Design review: a two-helix minibinder against a Limosilactobacillus mucin-binding protein

The target is a mucin-binding protein from Limosilactobacillus, possibly a single domain of it; such proteins help these bacteria adhere to mucus. The structures and binding outcomes below are all computed, not measured: plausible, but untested in the laboratory.

Target sequence: PAKLNKSISRTITINKPGEKPQVINQHADFTRTGQYNEVTGATVYTDWTLKGNTLEAVDAPAVPGYTPNVAHVDSVENPTADTKLANVVINYSADDQTQKIDYVDPNGKV

Starting design: NEELDQIILALEALAKGEYEVENDQEFDEAQIHSAIASQIEQLKEEVKDFSNKQLKEIKRILNEIEDRYDDEDLQEVIREFKEEIEESLED

Predicted complex (target, then binder):
Amino acid sequence: PAKLNKSISRTITINKPGEKPQVINQHADFTRTGQYNEVTGATVYTDWTLKGNTLEAVDAPAVPGYTPNVAHVDSVENPTADTKLANVVINYSADDQTQKIDYVDPNGKV
Amino acid sequence: NEELDQIILALEALAKGEYEVENDQEFDEAQIHSAIASQIEQLKEEVKDFSNKQLKEIKRILNEIEDRYDDEDLQEVIREFKEEIEESLED
Repeated sequence: PAKLNKSISRTITINKPGEKPQVINQHADFTRTGQYNEVTGATVYTDWTLKGNTLEAVDAPAVPGYTPNVAHVDSVENPTADTKLANVVINYSADDQTQKIDYVDPNGKV
Repeated sequence: NEELDQIILALEALAKGEYEVENDQEFDEAQIHSAIASQIEQLKEEVKDFSNKQLKEIKRILNEIEDRYDDEDLQEVIREFKEEIEESLED
């Protein structure tokens, strides 16, 4: 069973300011067959075949006044069983909120 | 730093089990443990940017995670980060 099935996965965590973390799980699932050789005592396996793939692209949700560290997580359309996946943690930084004072006194300068 | 404070709050929420999952039926504890470990690994990359007050707060939260989640890989990530924090605080 475990030698005939394999999965790779990643999580994408979205940490919006003031909200609970949102965790997304994505995965690709593979299967293969095996044939036992009674003469050699070895099992010969087929190549892995992709049977399911939820590794879709994710865009960071817009949060007014904030910029995500990761705006877009790419899909993985044609993974192999050996593809290395990385978890992604999306955090937000406050945009520059410099309050500009438009009033200039009669003797003011730029 | 507001970004750093928000990252600490996110880690604390995870420590308390206060998170949302997109699809409850596809989650088990292994996925959550992996997500928490990744959150911690990201914090480790920024350890030099935290103040001593923030580092002490992170350490407290790491102890909560260690107490709540029984996952060998997560425990090792926590132990490693606590060592880095202690080294930074000794300076």

The 91-residue starting design was modelled with two helices and their connecting loop against the target. Helix 1 ran past the target's N15, P21, N91 and S93, with E2 hydrogen-bonded to Y66. In the loop, the binder's E20 and E22 made backbone hydrogen bonds along the target strand at P21 and V23. Helix 2 set I32 against the target's V23, A35 against T11, and S34, Q39 and Q42 near N87, N15, V89 and N91. Each mutant below was compared with the best design so far.

1. The first mutant was E3M/Q42F. On helix 1, E3 hydrogen-bonded to and packed against the target's S93; on helix 2, Q42 packed on V89 and hydrogen-bonded to N91. What the model predicted for binding with E3M/Q42F was that it went down, so neither mutation was kept. M3 lay against Y92 and S93, and F42 against N91. Both new side chains were nonpolar and gave up hydrogen bonds to polar target residues, a possible reason, though the two were not separated.

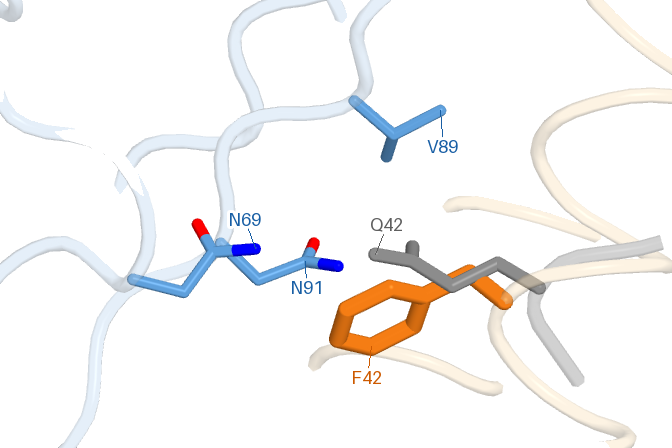
Close-up of Q42F, with the old side chain gray, the new one orange and the target's N69, V89 and N91 blue. The close-ups each come from a single predicted structure, whose polar contacts are dashed; the text follows the consensus of the predictions, so the two can differ.

2. The next mutant was L14F, near the end of helix 1, where L14 packed on the target's P21. Carrying L14F, the binder was predicted to be unchanged in binding relative to the best design so far, and the mutation was not adopted. F14 still covered P21 and also reached V23, but E2 lost its bond to Y66 and I7 its contact with N91. The gain and losses may have offset each other.

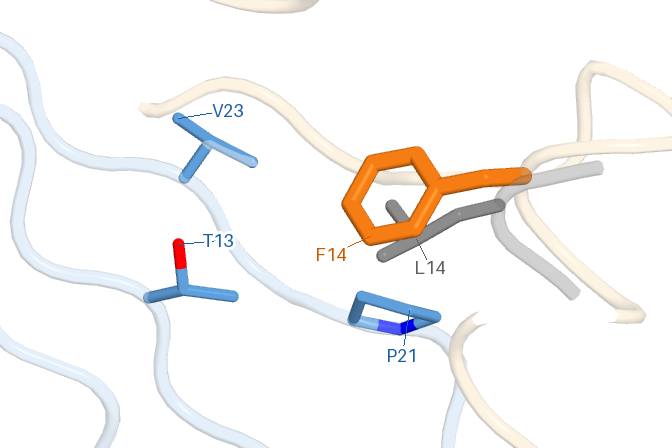
Close-up of L14F beside the target's T13, P21 and V23.

3. Q42T returned to helix 2, where Q42 packed on the target's V89 and hydrogen-bonded to N91. As a variant of the best design so far, Q42T was predicted to be a weaker binder, and Q42 stayed. T42 made only marginal contact with V89 and N91, probably because threonine is shorter. Contacts from E2, E3 and I32 were lost as well.

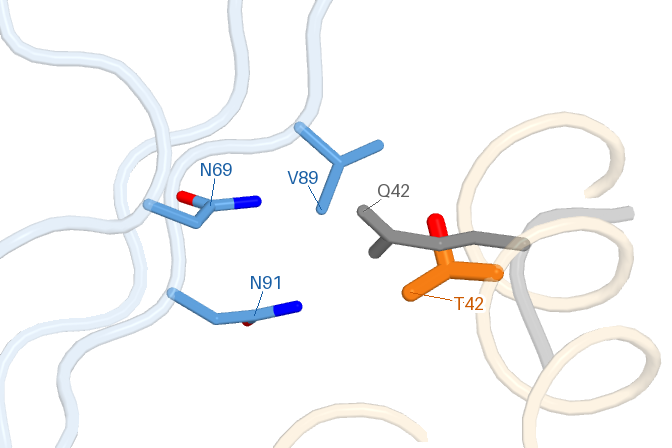
Close-up of Q42T beside the target's N69, V89 and N91.

4. S34T changed a helix 2 serine that hydrogen-bonded to the target's N87 through both its backbone and its side chain. Binding after S34T was predicted to be worse than that of the best design so far, and the serine was retained. T34 rested on T11 instead, while A35 lost its own contact with T11. The vanished bonds to N87 may have contributed, but the contacts do not settle the cause.

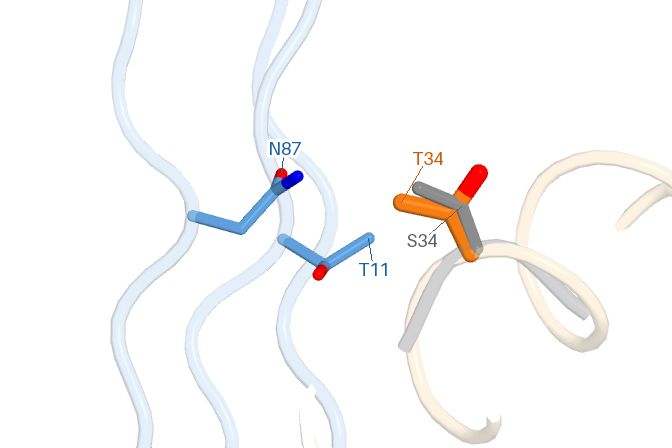
Close-up of S34T beside the target's T11 and N87.

5. I32L altered the helix 2 isoleucine that packed on the target's V23. In the presence of I32L, predicted binding appeared diminished, and I32 was kept. L32 held no steady contact with the target, and E2 lost its bond to Y66. Leucine and isoleucine match in size and polarity, so the difference in side-chain shape is the likelier reason.

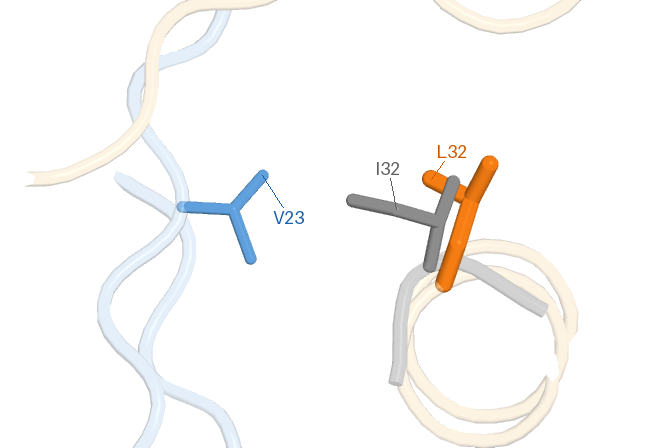
Close-up of I32L beside the target's V23.

6. Y19H/E20N/F27K changed three loop residues. Y19 packed on the target's P21, E20 made backbone hydrogen bonds with P21 and V23, and F27 packed on V23 and N25. What the model predicted for binding with this mutant was that it went down sharply, and all three mutations were dropped. The model could not place the binder reliably, so new contacts cannot be read. Putting a charged lysine where an aromatic ring had covered V23 may have hurt, but no mutation was tested alone.

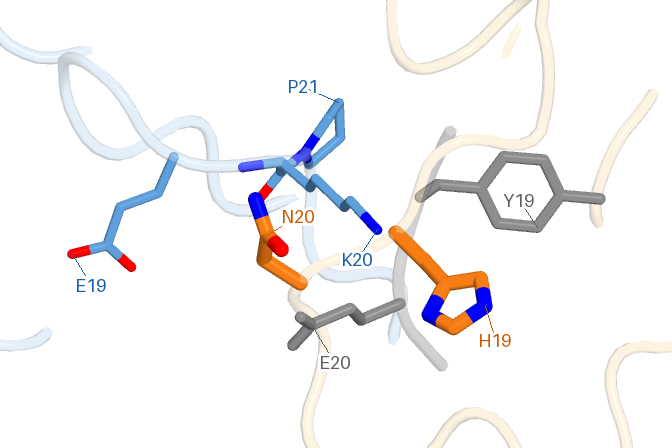
Close-up of E20N and Y19H, laid onto the earlier design's pose, beside the target's E19, K20 and P21.

7. Q6N/Q31I/Q39N changed one helix 1 residue and two on helix 2. Q6 packed on the target's P17, Q31 on N25, and Q39 hydrogen-bonded to N15. Carrying Q6N/Q31I/Q39N, the binder was predicted to be improved in binding relative to the best design so far, and all three mutations were carried forward. N6 and I31 kept their predecessors' contacts, while N39 hydrogen-bonded to both T13 and N15 and packed on V89. A35 moved from T11 to V23. The added polar contacts at N39 may have helped, but the credit cannot be divided.

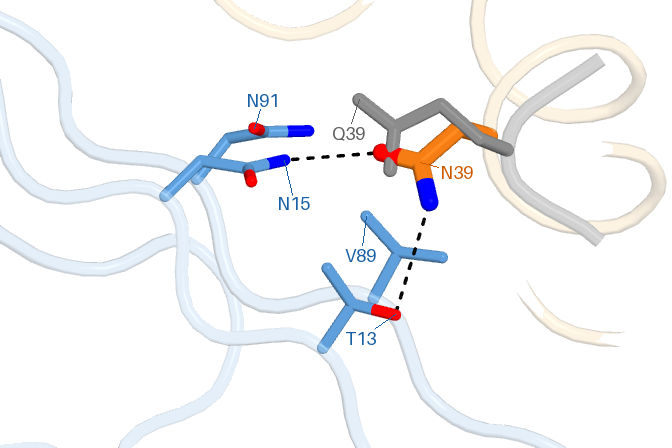
Close-up of Q39N beside the target's T13, N15, V89 and N91.

8. A10V/E18L/E20I came next. A10, on helix 1, packed on the target's N15; E18, in the loop, sat at the margin of K20 and P21; and E20 made its backbone bonds with P21 and V23. As a variant of the best design so far, this mutant was predicted to be a far weaker binder, and none of it was kept. V10 reached P21 as well as N15, I20 packed on K20 with its backbone bonds intact, and N39 lost its bond to T13. Removing two negative charges near the target's positive K20 may have contributed; the contacts alone do not explain so large a drop.

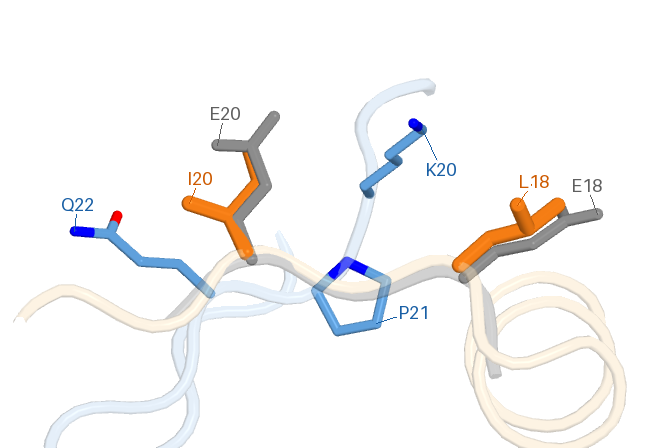
Close-up of E20I and E18L beside the target's K20, P21 and Q22.

9. E2T was a single mutation at the start of helix 1, where E2 hydrogen-bonded to the target's Y66. Binding after E2T was predicted to be better than that of the best design so far, and T2 was carried forward. T2 packed on A94 and hydrogen-bonded to its backbone. Nearby, E3 gained a backbone hydrogen bond to N91, and N6 bonded to N91 and to the backbone of N15. A small, uncharged side chain that can still hydrogen-bond probably suits A94 better than glutamate.

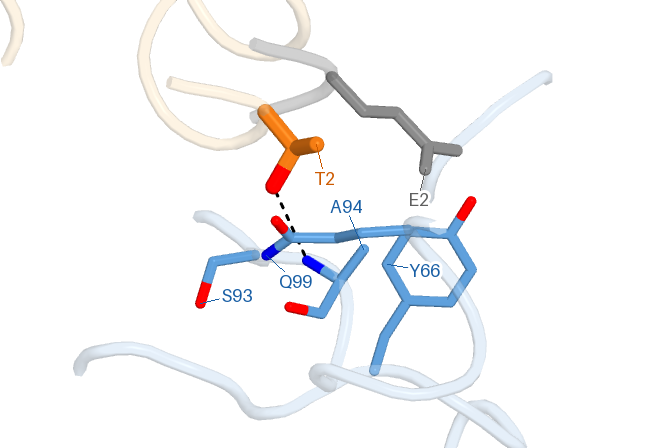
Close-up of E2T beside the target's Y66, S93, A94 and Q99.

10. A13R/Y19Q/E46K spanned helix 1, the loop and helix 2. A13 and Y19 both packed on the target's P21, and E46 hydrogen-bonded to N91. In the presence of these mutations, predicted binding appeared diminished, and they were discarded. R13 kept P21 and bonded to the backbone of the target's E19, Q19 touched P21 and V23, and Q42 gained bonds to N91 and the backbone of V89. K46 had no steady contact, however, and E3, N6 and I32 lost theirs with N91 or V23. Those losses may have outweighed the gains, though no single mutation can be blamed.

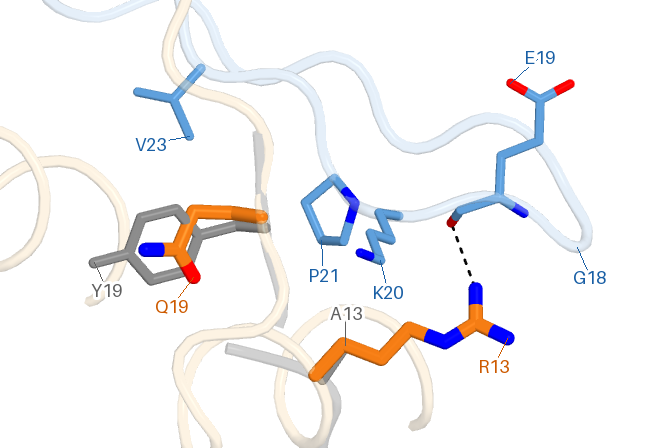
Close-up of A13R and Y19Q beside the target's G18, E19, K20, P21 and V23.

11. S34T was tried again in the updated design, where S34 hydrogen-bonded to the target's N87 through its side chain only. What the model predicted for binding with S34T this time was that it stayed put, and S34 remained. T34 again packed on T11 and lost the N87 bond. That bond therefore seems dispensable in this setting, and its loss cannot by itself explain the earlier drop.

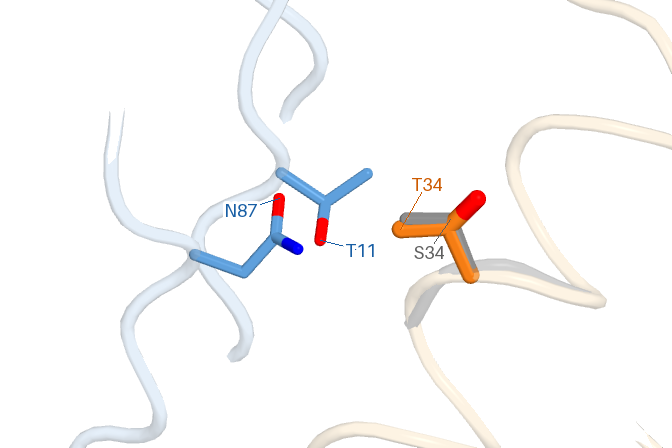
Close-up of S34T in the updated design beside the target's T11 and N87.

12. E3R/E20R/E26Q replaced three acidic residues. E3 had a backbone hydrogen bond to the target's N91 and packed on S93, E20 made backbone bonds with P21 and V23, and E26 grazed H27. Carrying these mutations, the binder was predicted to be impaired in binding relative to the best design so far, and they were not kept. R3 still packed on S93 but lost the N91 bond, R20 kept its backbone bonds, Q26 bonded to H27, and N6 lost its bonds to N15 and N91. Arginine at 20 also brought positive charge near the target's K20, a possible but unisolated cause.

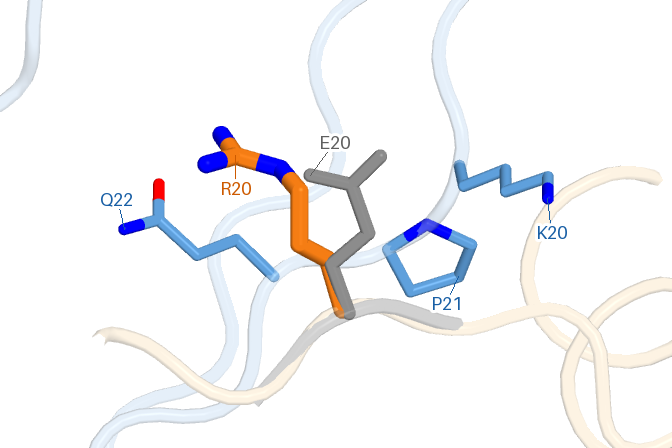
Close-up of E20R beside the target's K20, P21 and Q22.

13. E22I changed a loop residue that made backbone hydrogen bonds with the target's V23 and packed on I24. As a variant of the best design so far, E22I was predicted to be an equally effective binder, and E22 was retained. I22 kept the backbone bonds and packed on Q22 as well as I24. The surviving backbone pairing may explain why the side chain mattered little.

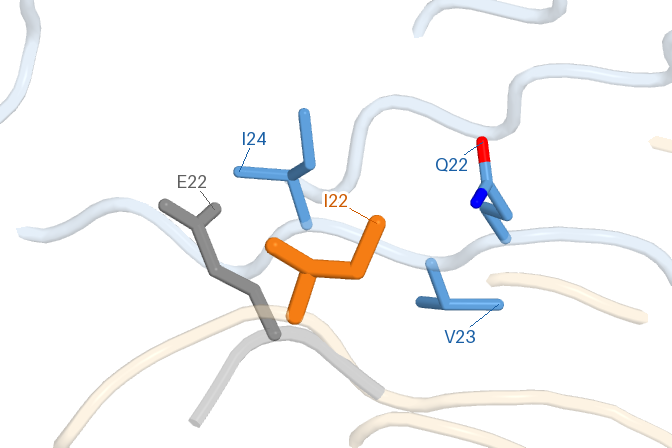
Close-up of E22I beside the target's Q22, V23 and I24.

14. N6I/I7T/V21Y changed two helix 1 residues and one in the loop. N6 hydrogen-bonded to the target's N91 and to the backbone of N15; I7 lightly touched N15, V89 and N91; V21 lightly touched V23. Binding after these mutations was predicted to be far worse than that of the best design so far, and all three were rejected. No reliable placement emerged to show new contacts. Isoleucine's side chain cannot replace asparagine's hydrogen bonds, which may be part of the reason.

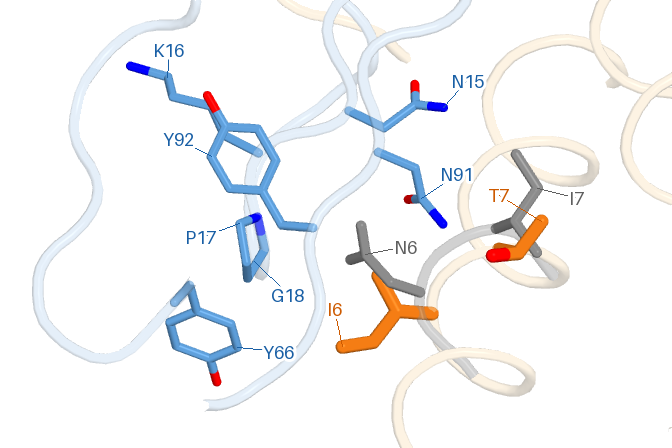
Close-up of N6I and I7T, laid onto the earlier design's pose, beside the target's N15, K16, P17, G18, Y66, N91 and Y92.

15. E20P/E22K/A35R changed two loop residues with backbone bonds to the target strand, and A35 on helix 2, which packed on the target's V23. In the presence of these mutations, predicted binding appeared strongly diminished, and none was kept. The binder settled in a different pose: P20 and K22 had no steady contacts, while R35 packed on H27 and formed a salt bridge with the target's D29. A long, charged side chain is a poor substitute for alanine against V23, which may have favored the shift, but the mutations were not separated.

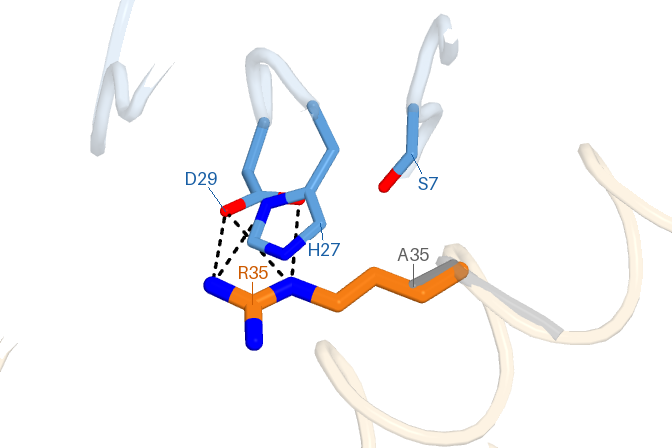
Close-up of A35R, with the old binder laid onto the new pose, beside the target's S7, H27 and D29.

16. S38A/Q42F changed two helix 2 residues. S38 lay at the edge of the target's T11, N87 and V89, and Q42 packed on V89. What the model predicted for binding with S38A/Q42F was that it went up, and both mutations were carried forward. F42 packed on N69, V89 and N91, A38 stayed near N87 and V89, and S34 lost its bond to N87. The broad aromatic ring probably covered more of this patch, though S38A may have contributed too.

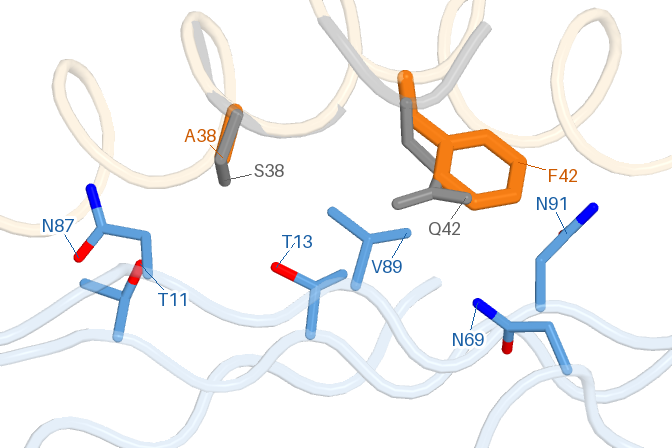
Close-up of Q42F and S38A beside the target's T11, T13, N69, N87, V89 and N91.

The overall best was this last mutant, carrying E2T/Q6N/Q31I/S38A/Q39N/Q42F relative to the starting design. It was predicted to bind far better than the start, with a confidently modelled interface.

Final design: NTELDNIILALEALAKGEYEVENDQEFDEAIIHSAIAANIEFLKEEVKDFSNKQLKEIKRILNEIEDRYDDEDLQEVIREFKEEIEESLED

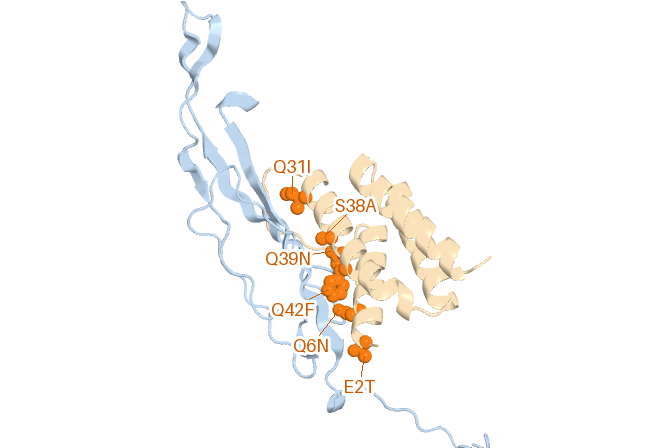
The whole final complex, with the target pale blue, the binder pale orange and the side chains that differ from the start as orange spheres.

What this target wants, as far as the predictions favor anything, is a polar start to helix 1, close backbone pairing in the loop, and a snug, mostly nonpolar helix 2. On helix 1, they favor a small, uncharged hydrogen-bonding residue at 2, supported by a single mutation, and asparagine at 6 to reach the target's N15 and N91. Position 14 needs a nonpolar side chain over P21; leucine and phenylalanine scored alike. Small alanines at 10 and 13 fit, and larger replacements appeared only in weaker combinations.

In the loop, glutamate at 20 looks worth keeping: asparagine, isoleucine, arginine and proline all accompanied losses, though never alone. Position 22 tolerates isoleucine. Y19 and F27 are best left aromatic, with the same caution about combined mutations.

On helix 2, isoleucine at 32 was favored over leucine against V23, and alanine at 35 suits a tight spot. Asparagine at 39 can serve T13, N15 and V89. Position 42 should avoid a short side chain such as threonine; phenylalanine looks promising, but it accompanied a loss with E3M and a gain with S38A, so it deserves testing alone. The bond from S34 to N87 appears optional. Above all, the predictions favor avoiding added positive charge near K20 and bulky charge at 35.